# Substitutions in a nanobody against an Algoriphagus plasmid stabilization protein

The starting design was a nanobody that sat against a mostly helical face of a plasmid stabilization protein from an unclassified Algoriphagus, using its framework as well as its three CDR loops.

Target sequence, possibly one domain of the protein: MKVIWSKKAISDYHSIIDYLIMNWSESSAEKFIDQVLVKIHLIKTHPEAFEKTNFKKVSKMVITKQITLFFRVSKSRVYLFRFWNNYQNPEKLSL

Starting nanobody: EVQLVESGGGLVQAGGSLRLSCVASGIDISNLMLAWYRQPPGNERDWVATIVDEGTYYADSVKGRFTVSRDNAKNTLYLQMNSLEPEDTATYYCWDPKRFIWGQGTLVTVSS

In silico complex, binder last:
């Protein structure tokens, strides 16, 4: 199953990594990267196990306490839309 | 052992072009997520560009000027840098996020 990243998802991913390296440690960034890999694997193996959101055909999954992944599974592909900081104003979320 | 080795850095005039290479050994780079980062003198590393599968992605500061690509046959990641500005002066690193492996870097200096 192929994984397709949106421009926003790639930008979010790298912004989170930069933040973690700068403000915490490389170890913290490595843990985040590992969690993303683990959670993408879960989506690939259990594509129907995840709850839908109010956005059309978009599912979500918690990556860490602070970060939620928004995604869609369609036609044997996983589309990653956003890595969202849960403590942000949710009205700023656009998918 | 997995290694990433950058090359192609040097001194270039503003407005000029340069192509960086990152040769990988010990892994097959086909279909991996690989990234270019840069560290300006006295500053933190910043994301520059990412390639994953067929998709390419860029930081806003380099969009339209830089192009990331790879040659699977040569197991090499490239960064084509055009319209270089003094603010692009940095050490450039290629990076494998999955293995958390950085190259040693290649210095790019852009003079006015």

Numbering is sequential along each chain and follows no antibody scheme. Every structure and every judgment of binding here was computed, with no experimental measurement behind it.

At one end of the site, the binder's Met33, Val52 and Tyr57 gathered around Trp5, on a target strand. In the middle, its Tyr37, Trp47 and Thr50 all hydrogen-bonded to the target's His14, while its Glu44 rested on the target's Met22. CDR3 covered the other end, where Trp95, Pro97, Lys98 and Phe100 met a helical patch that included the target's Ile17, Ile33 and Leu37.

Each trial was made on the working design, the best so far, and compared with it.

## Trial 1: Y57M

Y57M, in CDR2, was strongly disfavored by the calculation. The binder's Tyr57 had packed against the target's Trp5, Lys7 and Ile10 and hydrogen-bonded to the Trp5 backbone. With methionine, the complex could not be modelled reliably. A flexible chain, though hydrophobic, probably could not replace a flat ring spanning those residues.

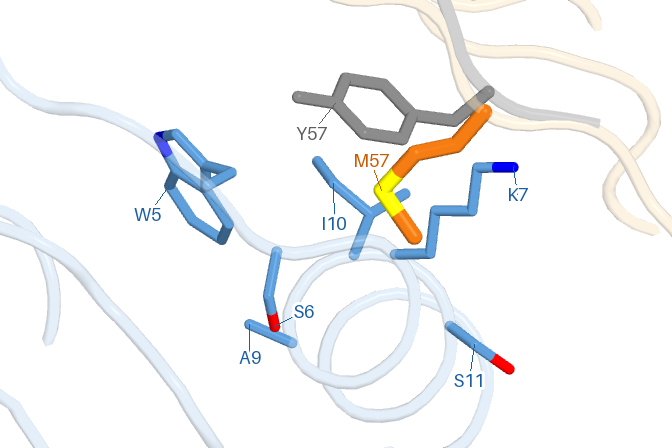
Y57M overlaid on the earlier pose near Trp5, Lys7 and Ile10, with the old side chain gray, the new one orange and target residues blue. The close-ups each come from a single predicted structure, whose polar contacts are dashed; the text follows the consensus of the predictions, so the two can differ.

## Trial 2: T50P

With T50P, also in CDR2, the modelled interface deteriorated sharply. The binder's Thr50 had touched the target's Ile10 and hydrogen-bonded to its His14, whereas the variant had no dependable pose. Proline lacks the hydroxyl and constrains the backbone, and either could have mattered.

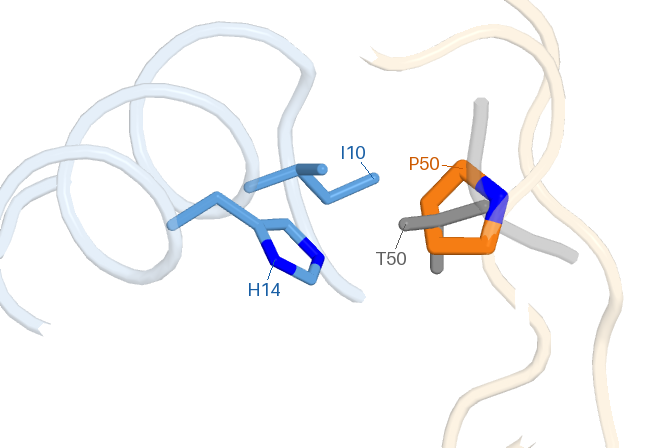
T50P beside the target's Ile10 and His14.

## Trial 3: L32A/K98R

The L32A/K98R variant was predicted to bind more weakly. The binder's Leu32, in CDR1, had made no lasting contact, while its Lys98, in CDR3, had leaned on the target's Leu37. The variant's placement was uncertain. Arginine keeps the charge but has a broader tip that might fit less well, although the pairing prevented assigning blame.

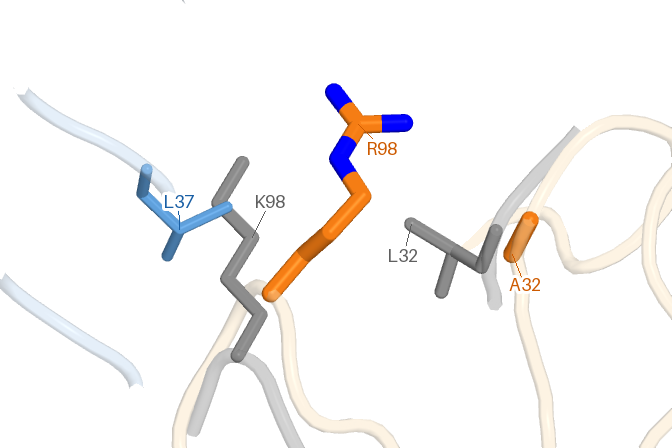
L32A/K98R, with the target's Leu37.

## Trial 4: K98Y/F100M

The calculation heavily disfavored K98Y/F100M, both in CDR3. The binder's Phe100 had lain across the target's Glu26, Ala29, Glu30 and Ile33, with Lys98 nearby on target Leu37. No trustworthy pose emerged. Removing one ring and introducing another may have spoiled the loop's fit to the helix, but the two effects could not be separated.

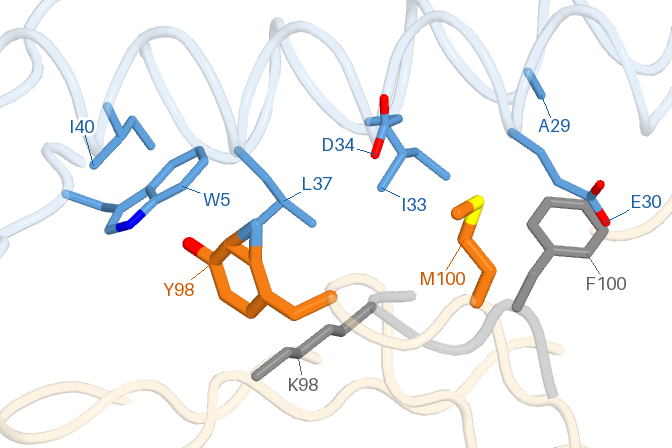
K98Y/F100M near the target's Ala29, Glu30, Ile33 and Leu37.

## Trial 5: L32A/G55S

L32A/G55S left predicted binding essentially unchanged and was not kept. Neither binder position, in CDR1 and CDR2 respectively, engaged the target steadily before or after, though the binder's Val52 lost its contact with target Trp5. That L32A was tolerated here cast suspicion on K98R in trial 3, without settling the matter.

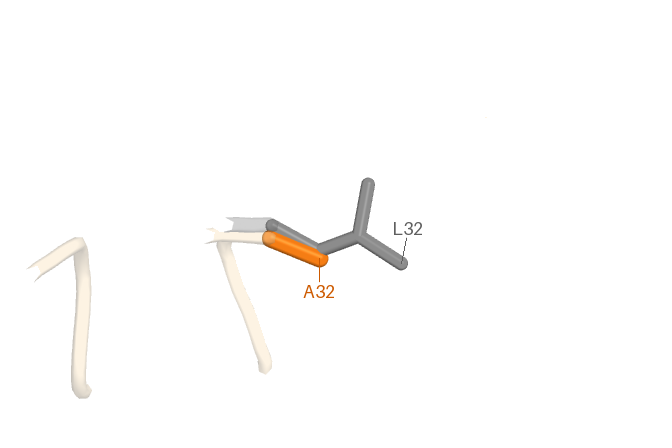
L32A, with no target residue close enough to draw.

## Trial 6: D53Y

D53Y, in CDR2, gave a design predicted to bind far more weakly. The binder's Asp53 had only grazed the target's Val3, and the tyrosine variant could not be placed with confidence. So slight a contact did not explain the loss. Aspartate may instead have helped shape the loop.

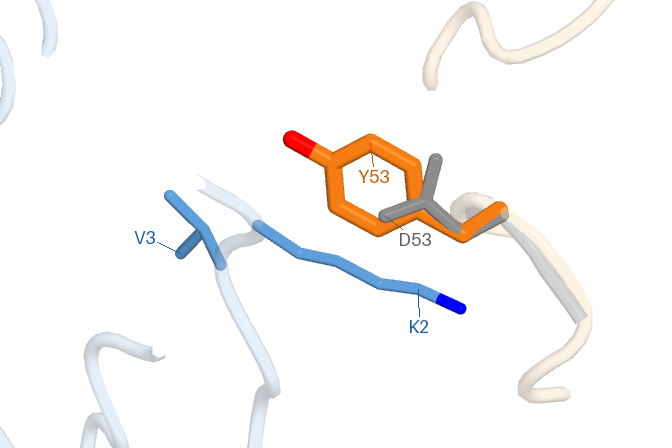
D53Y overlaid on the earlier pose beside the target's Lys2 and Val3.

## Trial 7: F100N

The modelled interface deteriorated badly with F100N. The binder's phenylalanine had covered the target's Ala29 and Ile33 and the neighboring Glu26 and Glu30, while asparagine yielded no reliable complex. This lone substitution suggested that a small polar amide offered too little nonpolar surface for the patch.

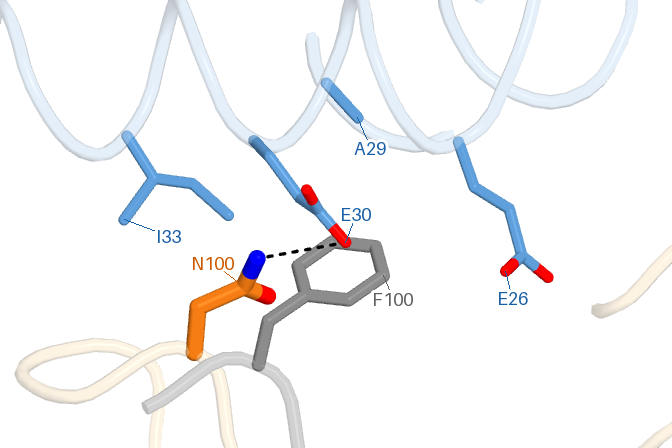
F100N facing the target's Glu26, Ala29, Glu30 and Ile33.

## Trial 8: Y57D

Y57D was disfavored by a wide margin. The binder lost the ring that had rested on the target's Trp5, Lys7 and Ile10, and its pose became uncertain. A negative charge might seem a good partner for Lys7, but evidently could not make up for the missing packing.

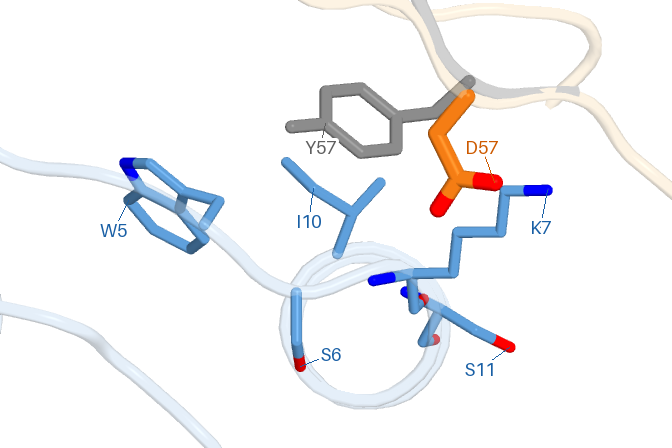
Y57D overlaid on the earlier pose near the target's Trp5, Lys7 and Ile10.

## Trial 9: A35G

Predicted binding weakened with A35G, in CDR1. The binder's Ala35 had just brushed the target's His14, and glycine made no steady contact. Elsewhere, binder Tyr37 lost its hydrogen bond to target Asp18, and binder Thr50 and Phe100 lost their packing on target Ile10 and Ala29, respectively. The methyl group may have supported neighboring side chains, or glycine may have loosened the backbone.

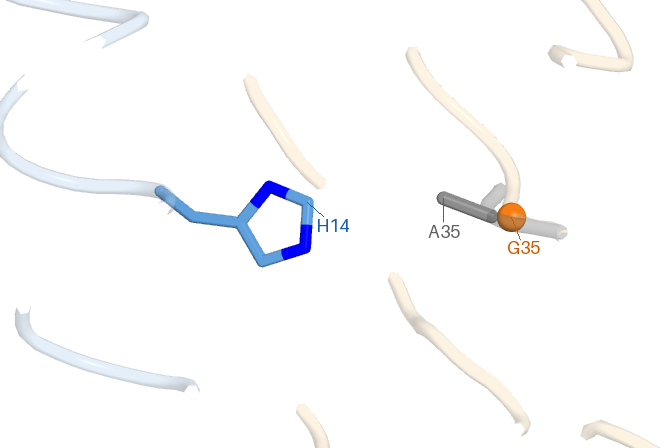
A35G beside the target's His14.

## Trial 10: K98L

K98L was predicted to bind much more weakly. The binder's Lys98 had packed on the target's Leu37, and leucine left no convincing pose. Matching a hydrophobic partner was apparently not enough. Lysine's slender chain and charged tip may both have suited this spot, though the contacts did not show why.

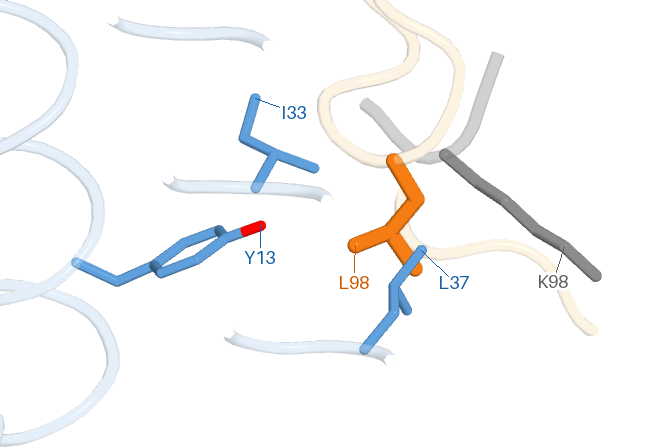
K98L near the target's Tyr13, Ile33 and Leu37.

## Trial 11: Y57N

Under Y57N the modelled interface deteriorated severely. Binder Tyr57's packing on the target's Trp5, Lys7 and Ile10 gave way to an unreliable pose. Hydrophobic, acidic and neutral polar replacements had now all fared poorly, and none had an aromatic ring, which pointed to the ring as the important feature.

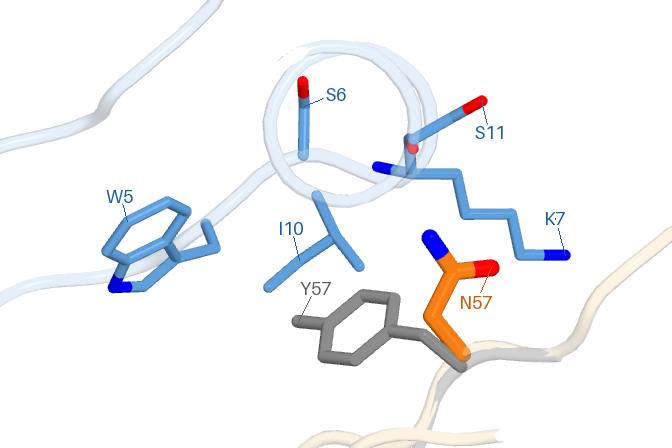
Y57N overlaid on the earlier pose near the target's Trp5, Lys7 and Ile10.

## Trial 12: F100W

F100W was favored by the calculation and became the working design. The binder's Trp100 kept phenylalanine's contacts with the target's Glu26, Ala29, Glu30 and Ile33 and also reached its Ile21. The larger indole probably covered this patch more fully, lying on both the hydrophobic side chains and the aliphatic stems of the glutamates.

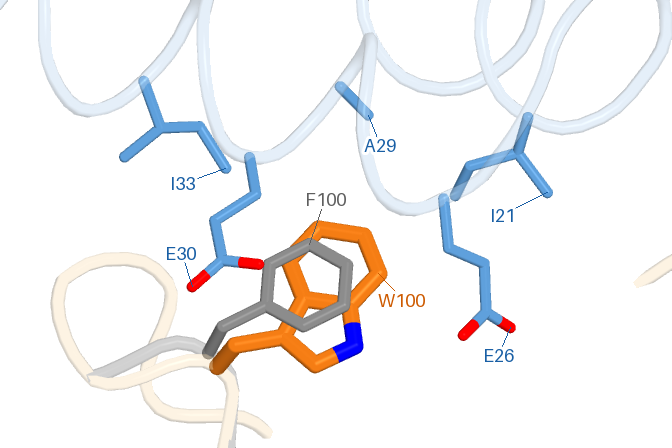
F100W among the target's Ile21, Glu26, Ala29, Glu30 and Ile33.

## Trial 13: T50Y/P97V

T50Y/P97V produced a large drop in predicted binding. The binder's Thr50 had engaged the target's Ile10 and His14, and its Pro97, in CDR3, had touched target Ile33. The variant had no dependable pose. Tyrosine may have crowded the histidine, or valine may have relaxed CDR3, and this trial could not distinguish the two.

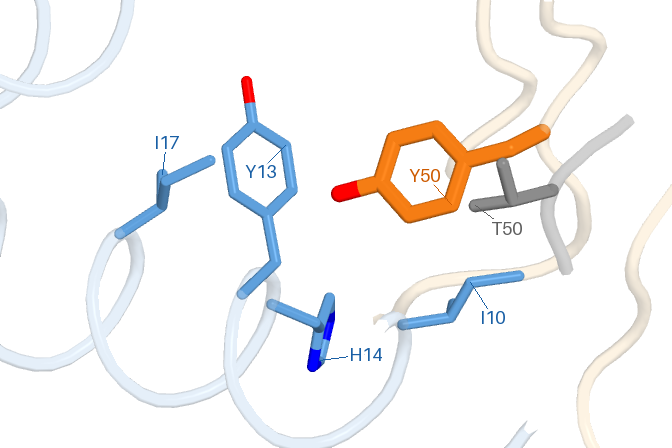
T50Y near the target's Ile10, Tyr13, His14 and Ile17.

## Trial 14: W100R

The calculation strongly disfavored W100R. The binder's indole had spanned the target's Ile21, Ala29, Ile33 and the two glutamates, but arginine gave no reliable placement. Although Glu26 and Glu30 offered opposite charges, the patch seemed to need a broad nonpolar face more than a cation.

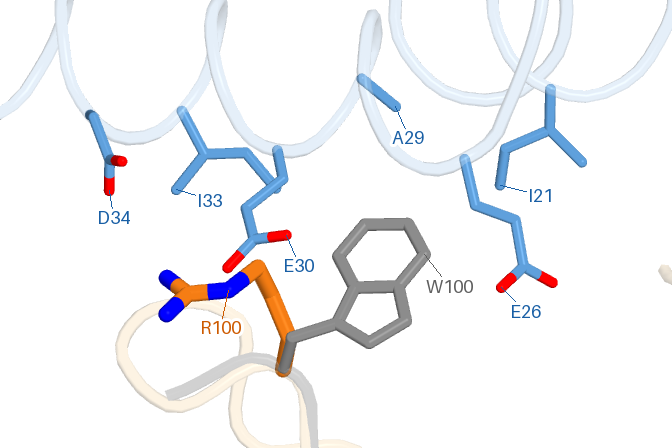
W100R overlaid on the earlier pose near the target's Ile21, Glu26, Glu30 and Ile33.

## Trial 15: G55T

With G55T the modelled interface improved, and the substitution joined F100W in the working design. Neither glycine nor threonine at this binder position touched the target steadily, so contacts did not explain the gain. A branched side chain might have steadied CDR2 in a way that serine, tried alongside L32A, did not.

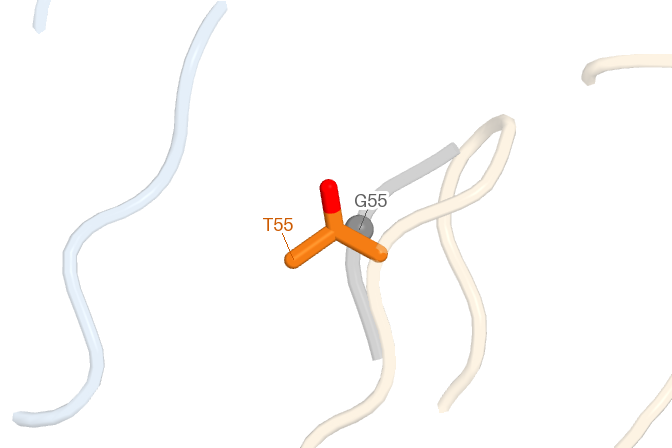
G55T, with no target residue close enough to draw.

## Trial 16: D53G

D53G was predicted to bind more weakly. In the working design the binder's Asp53 had no lasting target contact, and glycine made none either. With both a larger and a smaller replacement disfavored, a role for aspartate in the conformation of CDR2 was plausible, though unproven.

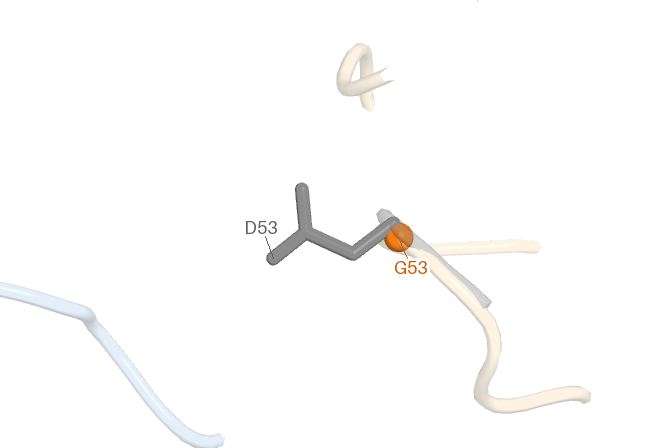
D53G, with no target residue within drawing range.

## Trial 17: K98R/W100F

The modelled interface deteriorated greatly with K98R/W100F. Yet the binder's Arg98 still met the target's Leu37, and its Phe100 touched the same target residues as tryptophan had, including Ile21. The contacts therefore did not account for the result. Giving up the larger ring probably contributed, given trial 12, but arginine's share remained unknown.

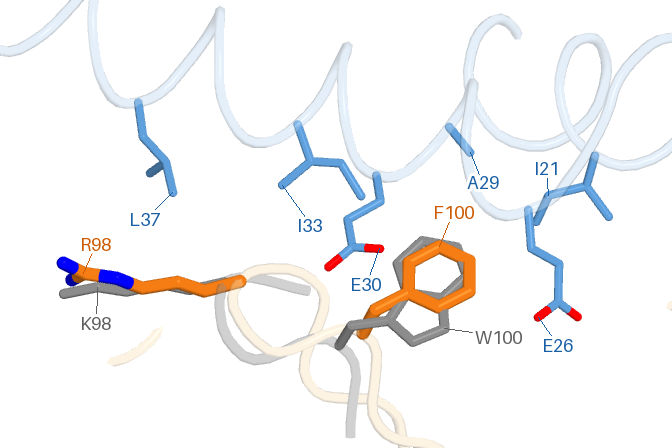
K98R/W100F beside the target's Ile21, Glu26, Ala29, Glu30, Ile33 and Leu37.

## Trial 18: W100D

W100D was very much disfavored. The binder lost its broad contact with the target's Ile21, Ala29 and Ile33, and no credible pose remained. Aspartate was probably doubly unsuitable, being too small to cover the patch and negatively charged beside the target's Glu26 and Glu30.

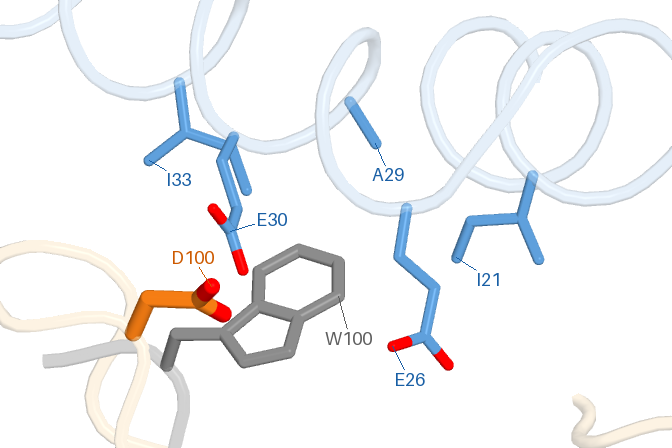
W100D facing the target's Ile21, Glu26, Ala29, Glu30 and Ile33.

## Trial 19: Y57F/Y58D

The CDR2 pair Y57F/Y58D was predicted to bind more tightly and was carried forward. The binder's Phe57 gave up the hydrogen bond to the target's Trp5 backbone, but kept the packing on Trp5, Lys7 and Ile10 and added Ser6. Binder Tyr58 had made no steady contact, whereas Asp58 formed a backbone hydrogen bond and a salt bridge with target Lys7. The binder's framework Asp60 gained a salt bridge to the same lysine.

Keeping the ring while placing an acid next door plausibly served both the hydrophobic surface and the charge, although neither substitution was tested alone.

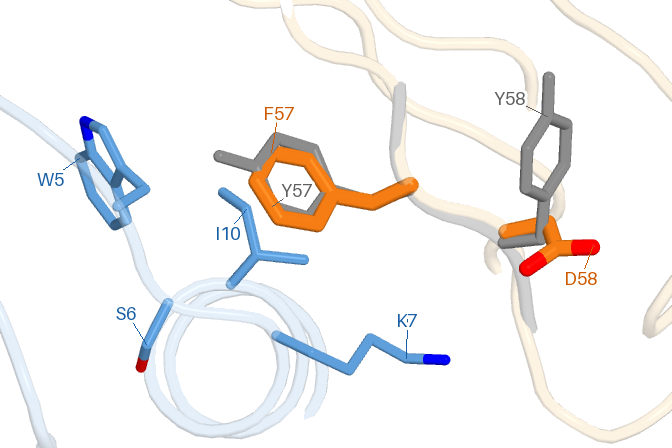
Y57F/Y58D beside the target's Trp5, Ser6, Lys7 and Ile10.

## The final design

The best design overall carried G55T/Y57F/Y58D/F100W. It had a confidently modelled interface and was predicted to bind far more tightly than the starting nanobody.

Final nanobody: EVQLVESGGGLVQAGGSLRLSCVASGIDISNLMLAWYRQPPGNERDWVATIVDETTFDADSVKGRFTVSRDNAKNTLYLQMNSLEPEDTATYYCWDPKRWIWGQGTLVTVSS

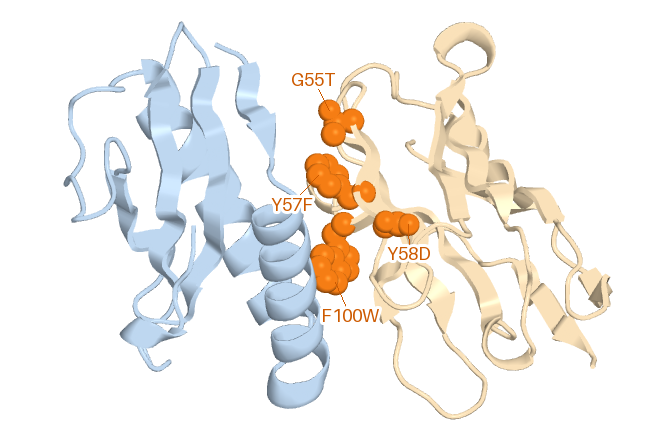
The final complex, with the target pale blue, the binder pale orange and the side chains that differ from the start as orange spheres.

## What this target wants from a binder

The predictions favored an aromatic ring at each end of the site. At binder position 100, tryptophan did best on the patch formed by the target's Ile21, Ala29, Ile33 and flanking glutamates. At binder position 57, a ring suited the target's Trp5, Lys7 and Ile10, and its hydroxyl was dispensable, at least with Asp58 alongside. The favored design also met target Lys7 with two acids, Asp58 and Asp60.

Between the rings, the binder's Tyr37, Trp47 and Thr50 kept their hydrogen bonds to target His14, its Met33 and Val52 packed on target Trp5, and its Trp95 covered target Ile17 and Ile33. Of these, only Thr50 was varied, and both variants were disfavored. The calculations also preferred keeping the binder's Lys98 against target Leu37, retaining its Ala35 and Asp53, and using threonine at position 55, although those last three made little direct contact.

The substitutions to avoid, by these predictions, were nonaromatic residues at binder positions 57 and 100, even those with a charge complementary to the target, along with proline at 50, leucine at 98, glycine at 35, and glycine or tyrosine at 53.